# Nanobody design against a Desulfitibacter tRNA-(Guanine-N1)-methyltransferase

Target, possibly a single domain of the enzyme: MKVTDEKSLVEKVPFRAKIDGEPIIIIKVEDELFALHNQCPHLGCALHKGELEGYFLKCPCHDWIFDIRTGEFIDATEIKLPLYQTKIEEGTVYIFKEGRVD

Starting nanobody, numbered sequentially like the target: QVQLVESGGGSVQAGGSLRLSCAASGRTSIIRIMAWFRQAPGKERENVAVIFLRFGVAYYAESVKGRFTISRDNAKNTVYLQMNSLKPEDTAVYYCAALLRVDPTPFRPEYYNYWGQGTQVTVSS

Predicted starting complex, target first:
Amino acid sequence: MKVTDEKSLVEKVPFRAKIDGEPIIIIKVEDELFALHNQCPHLGCALHKGELEGYFLKCPCHDWIFDIRTGEFIDATEIKLPLYQTKIEEGTVYIFKEGRVD
Amino acid sequence: QVQLVESGGGSVQAGGSLRLSCAASGRTSIIRIMAWFRQAPGKERENVAVIFLRFGVAYYAESVKGRFTISRDNAKNTVYLQMNSLKPEDTAVYYCAALLRVDPTPFRPEYYNYWGQGTQVTVSS
């Protein structure tokens, strides 16, 4: 699904979007895109408001830190955010729901 | 360059408490993560606690959760490990370590850039 133009993505700044009514974030780090569910599984806080350092995204409400490359909560890796595959085609960013991987 | 100096180790009876300190000096502004590791005789060095300095968030090995607390001075040059309800299996040399990047997993010792010399903690039954 088309989500946004590539130029709208700023390095290490979460971009809010939706796919089929699900809230997602897109994060650009070193020319790579990561797309994740925008709700912390702990209490549902919006992750786009969190802090990012390197590949680690901290939930804004609590001390949960996720690795955006895997979606894993770093303290208990069986807890994962859904990830989405991304594609850039002619300056347009696309996201694929079927690309979710554990 | 960064230097780390541990203190506060010693001997204590089971059920007792100790507080370790790690003072960082030198170019401390480049430090992203501080951690405590320990190594018991015949075992590999293992993570005990990690603190993300920017986030102010801490994580603990399962074996010490609820008993140990890592914290930092507001000046961000010293971290502490408060160890409560100590057990004989906590006996080890405890090391302070500093990590300059947030890329790698903070739980593996091979990623840490600077190490203290270690302080012995001995817990007798």

All structures and binding effects described here are computed predictions rather than measurements.

## Variant 1

Problem. The reference is the best design so far, initially the starting nanobody. How does it respond to F55Y in CDR2 and V102T in CDR3?

Solution. The variant scores far below the reference and is discarded. Binder F55 normally lies against target E51, E53, K58 and I65, while V102 meets target E53 and F56. The variant has no reliable pose. Both swaps introduce a hydroxyl, which may be costly to bury at these contacts.

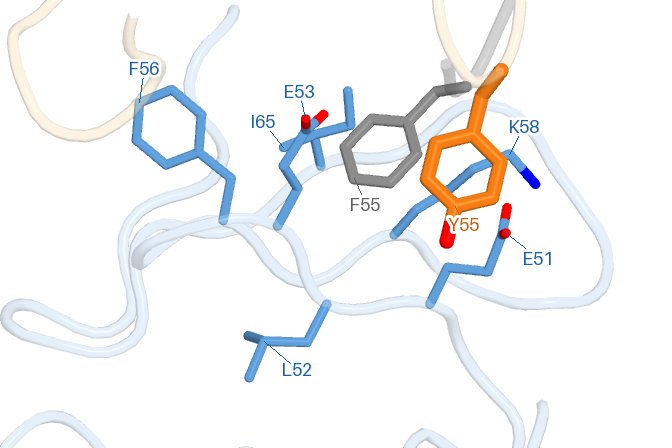
F55Y overlaid on the reference pose near target E51, E53, K58 and I65, with the old side chain gray, the new one orange and target residues blue. Here and below, any dashes link polar atoms that lie close in one sampled model; the text counts only contacts that most of the models share.

## Variant 2

Problem. What if F55Y is paired with V102I instead?

Solution. Again the result is far below the reference. Isoleucine keeps position 102 nonpolar beside target E53 and F56, yet the binding mode remains uncertain. Suspicion falls on the shared F55Y, although both valine replacements could also be harmful.

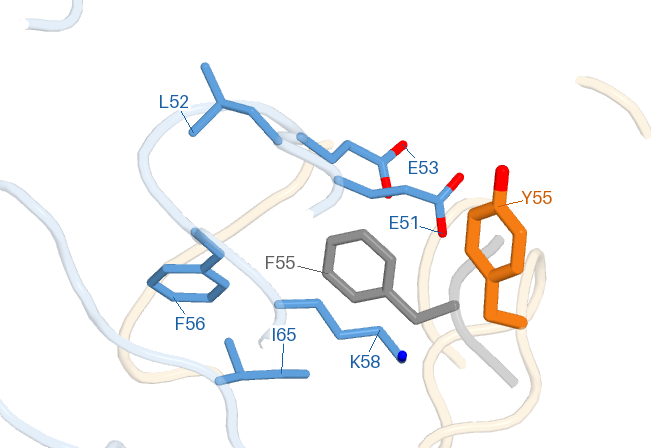
F55Y superimposed on the reference pose, with target E51, E53, F56, K58 and I65.

## Variant 3

Problem. How do V57N in CDR2 and F107E in CDR3 fare?

Solution. They score below the reference. Binder V57 rests on target K58, D63 and I65, and F107 on target I74. No dependable pose shows the new contacts, but an amide and a carboxylate are plausibly poor partners for these isoleucines.

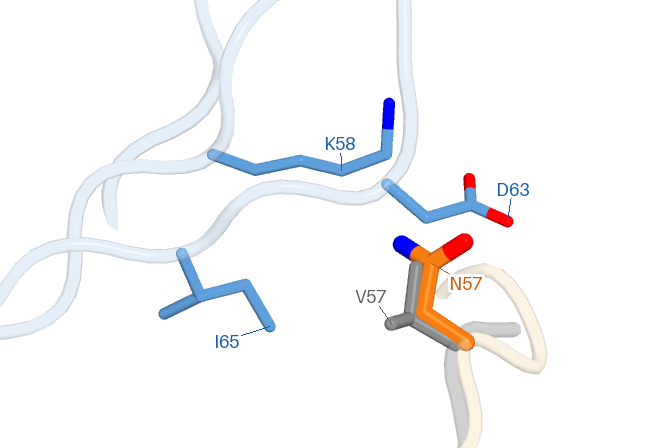
V57N overlaid on the reference pose beside target K58, D63 and I65.

## Variant 4

Problem. What follows from R54L in CDR2 with P106K in CDR3?

Solution. This pair lands below the reference. Binder R54 forms a salt bridge with target E51 and touches E53, while P106 sits against target F56. Leucine cannot supply the charge, and lysine gives up proline's rigidity. Either could matter, and the variant's placement is too uncertain to decide.

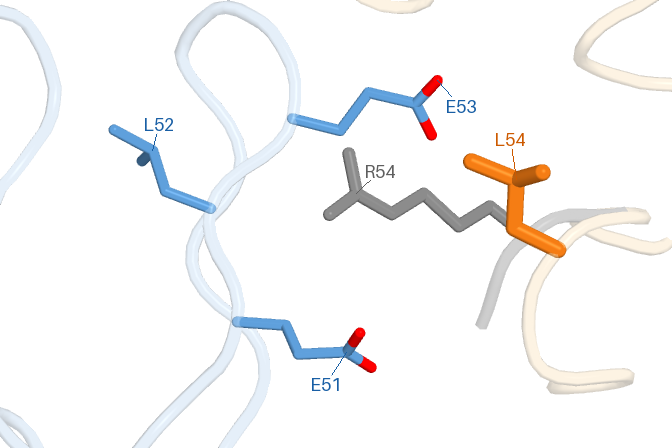
R54L superimposed on the reference pose near target E51, L52 and E53.

## Variant 5

Problem. What do T105L and N113D, both in CDR3, do?

Solution. The variant scores above the reference and replaces it, carrying both swaps forward. Binder T105 has no lasting contact, whereas L105 reaches target F56 and I74. Position 113 makes no stable contact as either residue. Covering nonpolar surface with leucine is the likelier explanation, though neither swap is tested alone.

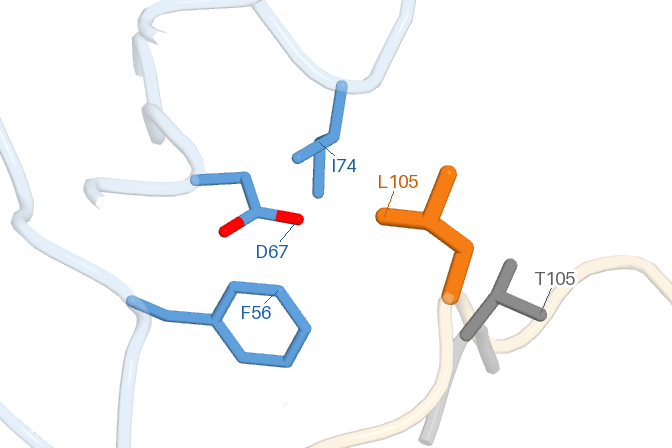
T105L with target F56, D67 and I74.

## Variant 6

Problem. How does this reference take R54Y in CDR2 and L105K in CDR3?

Solution. The score falls far below the reference. Here binder R54 leans on target E53, and L105 covers target F56 and I74. The variant cannot be placed reliably. It probably suffers from losing a positive charge near glutamates, gaining one beside hydrophobic residues, or both.

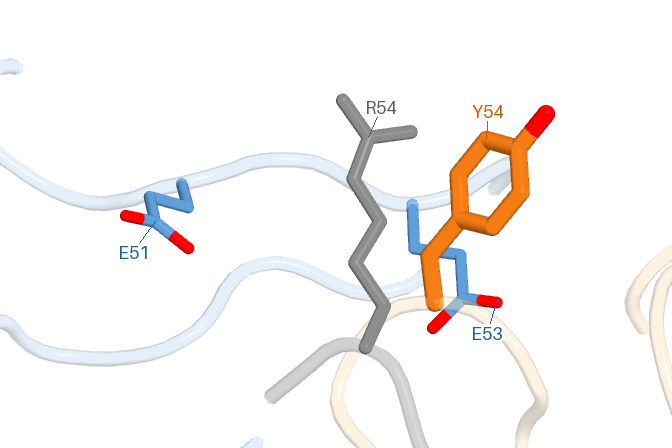
R54Y beside target E51 and E53.

## Variant 7

Problem. What happens with Y59W in CDR2 and V102W in CDR3?

Solution. Together they score far below the reference. Binder Y59 hydrogen-bonds to the backbone of target D63 and I65 and nestles against I65, F73, I74 and D75. Binder V102 fits against target E53, G54 and F56. No convincing pose emerges. Tryptophan lacks tyrosine's hydroxyl and may be too bulky at either site.

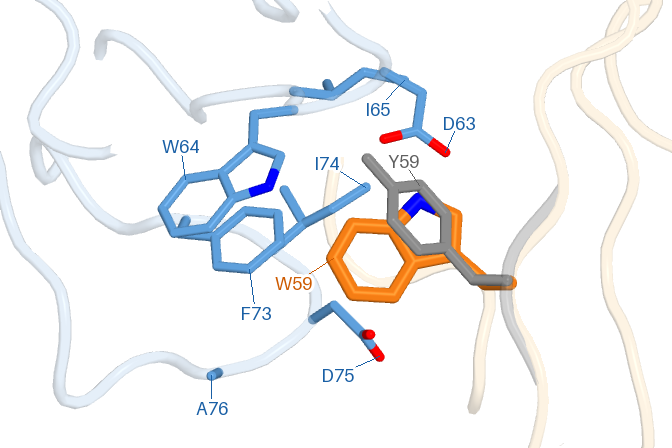
Y59W overlaid on the reference pose, with target D63, I65, F73, I74 and D75.

## Variant 8

Problem. What is the effect of R32F in CDR1 with P104G in CDR3?

Solution. The variant scores about level with the reference, which is retained. Binder R32's salt bridge to target E53 gives way to F32 lying against E53 and F56. Binder P104 only grazes target F56, and G104 grazes F56 and R69.

Elsewhere, binder P106 gains contact with target F56, but V102 leaves target E53 and L105 leaves F56 and I74. The gains and losses may roughly cancel.

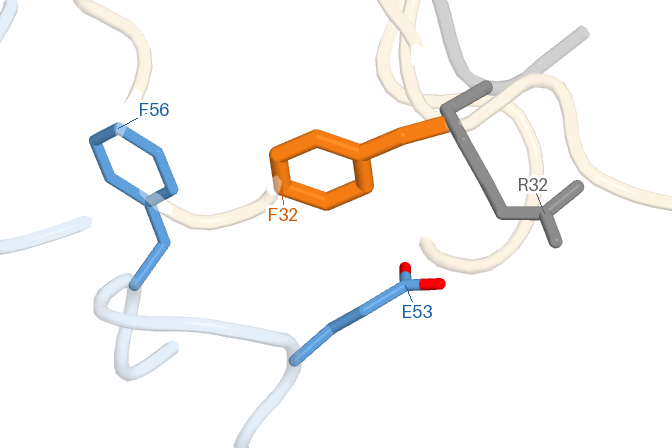
R32F next to target E53 and F56.

## Variant 9

Problem. How do F52Y and Y59R, both in CDR2, compare?

Solution. They come out far below the reference, without a trustworthy pose. Binder F52 occupies a hydrophobic patch of target F56, I65 and I74, where an added hydroxyl may lack a partner. Arginine at 59 could in principle pair with target D63 or D75, but probably cannot reproduce tyrosine's ring contacts and backbone hydrogen bonds.

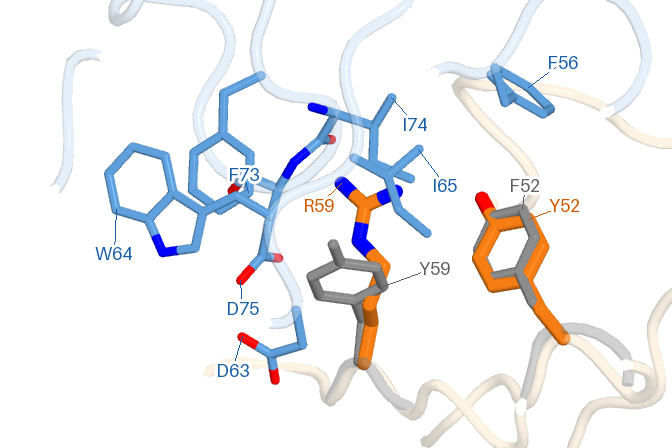
Y59R and F52Y overlaid on the reference pose near target F56, D63, I65, F73, I74 and D75.

## Variant 10

Problem. What comes of F55I in CDR2 with L105I in CDR3?

Solution. The pair scores far below the reference. Binder F55 spans target E51, E53, F56, K58 and I65, and L105 joins target F56 and I74. Both sites stay hydrophobic, yet the pose becomes uncertain. Shape therefore seems important, since isoleucine branches near the backbone and matches neither a flat ring nor leucine.

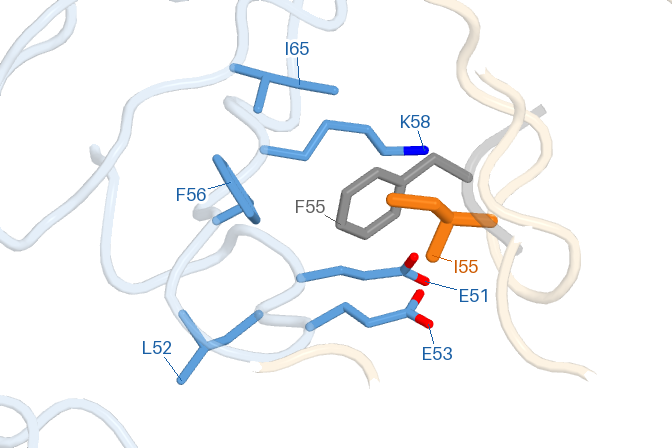
F55I among target E51, E53, F56, K58 and I65.

## Variant 11

Problem. And if L105I accompanies F55D?

Solution. This also finishes far below the reference, with no settled pose. Aspartate removes the binder's ring and puts negative charge near target E51 and E53, which may outweigh any attraction to K58. Because L105I appears in both variants, its share of the loss is unknown.

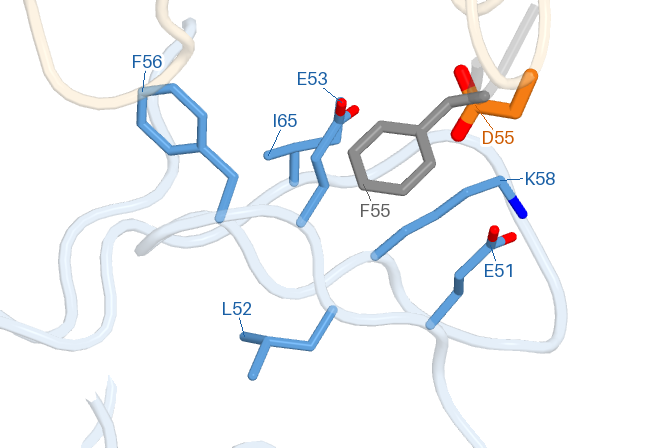
F55D superimposed on the reference pose, with target E51, E53, F56, K58 and I65.

## Variant 12

Problem. What do the CDR3 swaps P104V and F107Y bring?

Solution. The variant scores far above the reference, and both swaps pass into the new reference. Binder Y107 keeps phenylalanine's contact with target I74 and adds a hydrogen bond to its backbone. Binder V104 only brushes target F56 and R69, but nearby V102 gains a backbone-to-backbone hydrogen bond with target Y55.

The hydroxyl may anchor the loop, while removing proline may let it settle against the target. Their contributions cannot be separated.

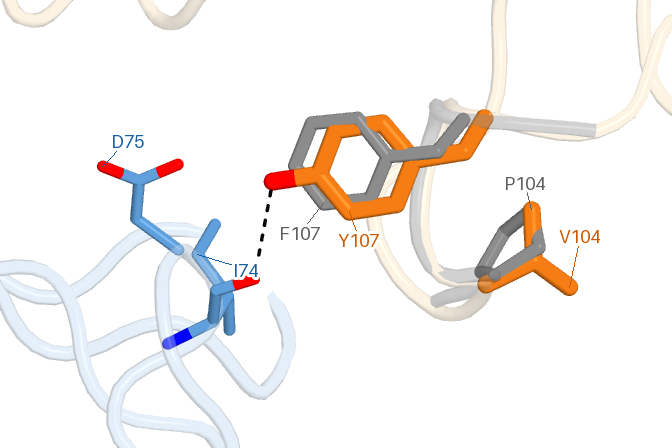
The F107Y and P104V variant, with target I74 and D75.

## Variant 13

Problem. Where do F55W in CDR2 and Y107L in CDR3 leave the design?

Solution. They leave it far below the reference. Binder W55 keeps phenylalanine's contacts, reaches target L52 and hydrogen-bonds to E51. However, binder L107 loses the hydrogen bond to target I74 and scarcely meets that residue.

The salt bridge from binder R54 to target E51 also disappears, as do binder V57's contact with target K58 and L105's with F56. The larger ring may displace its neighbors, or the weakened contact at 107 may dominate.

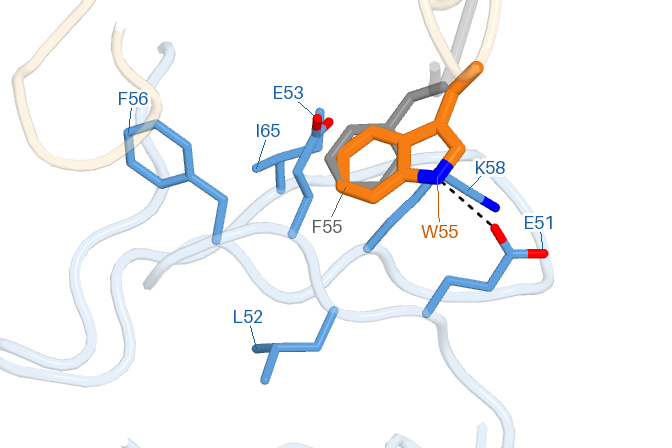
F55W with target E51, L52, E53, F56, K58 and I65.

## Variant 14

Problem. How does the design respond to V57T in CDR2 and V102L in CDR3?

Solution. It scores below the reference. Binder T57 still touches target D63 and I65 and gains a hydrogen bond to D63, but loses K58. Binder L102 retains target E53, F56 and the backbone bond to Y55, but loses G54.

Binder R32 also gives up its salt bridge to target E53, and binder F55 leaves target F56. The new hydrogen bond apparently cannot offset the poorer fit.

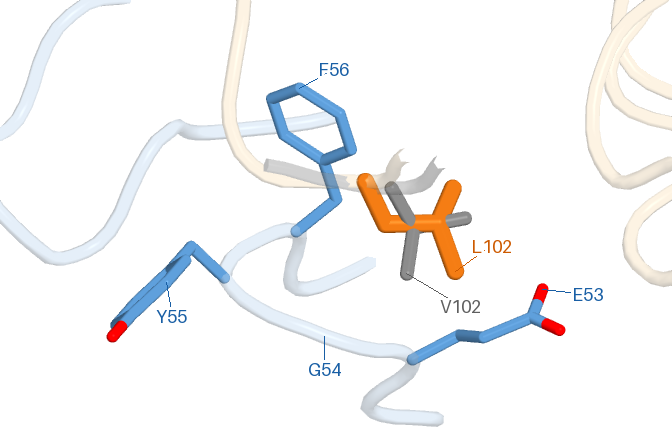
V102L beside target E53, G54, Y55 and F56.

## Variant 15

Problem. What if V102L comes with L105S, also in CDR3?

Solution. The outcome is far below the reference. Binder L102 stays against target E53 and F56 but loses G54 and the backbone bond to Y55. Binder S105 makes no lasting contact where leucine covered target F56 and I74. Although binder Y107 gains a hydrogen bond to target D75, leaving that nonpolar surface less covered probably costs more.

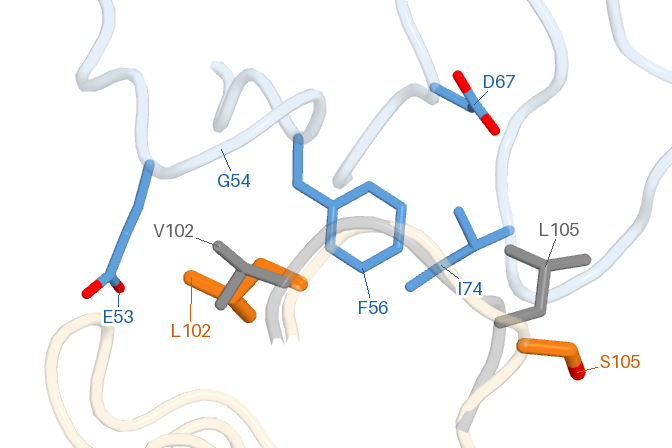
V102L and L105S with target E53, G54, F56, D67 and I74.

## Variant 16

Problem. What results from Y59M in CDR2 and Y107D in CDR3?

Solution. The variant scores far below the reference. Binder M59 touches only target I74 and D75, losing the contacts with I65 and F73 and the backbone hydrogen bonds to D63 and I65. Binder D107 no longer engages the target, and L105 slips off target F56. Each tyrosine seems to combine ring contact with hydrogen bonding in a way these replacements cannot.

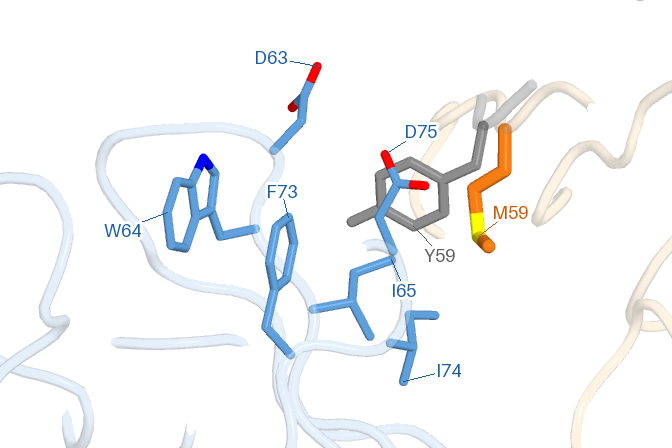
Y59M near target D63, I65, F73, I74 and D75.

## Variant 17

Problem. How do Y59H in CDR2 and V104F in CDR3 perform?

Solution. Their score is far below the reference, and the pose is unresolved. Histidine may be too short for tyrosine's hydrogen bonds to the backbone of target D63 and I65. Binder V104 only skims target F56 and R69, so its contacts say little about phenylalanine's effect.

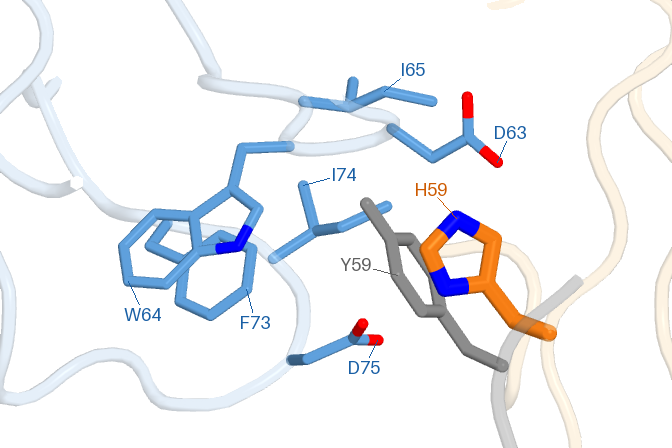
Y59H beside target D63, I65, F73, I74 and D75.

## The best design and what the target wants

Variant 12 is the best overall, carrying P104V, T105L, F107Y and N113D. It scores far above the starting nanobody, and its predicted interface is moderately confident.

Final sequence: QVQLVESGGGSVQAGGSLRLSCAASGRTSIIRIMAWFRQAPGKERENVAVIFLRFGVAYYAESVKGRFTISRDNAKNTVYLQMNSLKPEDTAVYYCAALLRVDVLPYRPEYYDYWGQGTQVTVSS

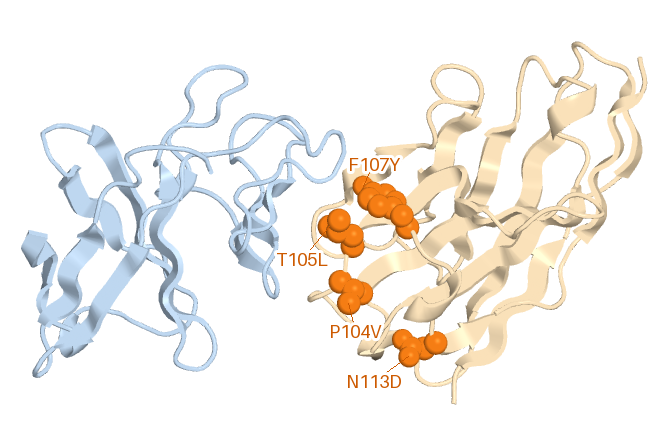
The final complex, with the target pale blue, the binder pale orange and side chains that differ from the start as orange spheres.

Since every variant combines swaps, preferences at single positions are inferences. The predictions favor covering the target's hydrophobic F56, I65 and I74 with closely fitting side chains: phenylalanine at binder positions 52 and 55, valine at 57 and 102, and leucine at 105. They also favor tyrosine at 59 and 107, where a ring rests on the target and a hydroxyl can reach its backbone. Binder V102 and D103 add hydrogen bonds involving the backbone, to target Y55 and R69 respectively.

Around this core, binder R54, R32 and framework K65 pair with target E51, E53 and D75 respectively, though R32 appears replaceable. Binder positions 104 and 113 contribute little direct contact.

The predictions argue against charged or small polar residues at binder positions 105 and 107, extra bulk at 102, and replacing binder F55 or Y59, even with another aromatic residue. A new hydrogen bond is favored when the surrounding contacts survive.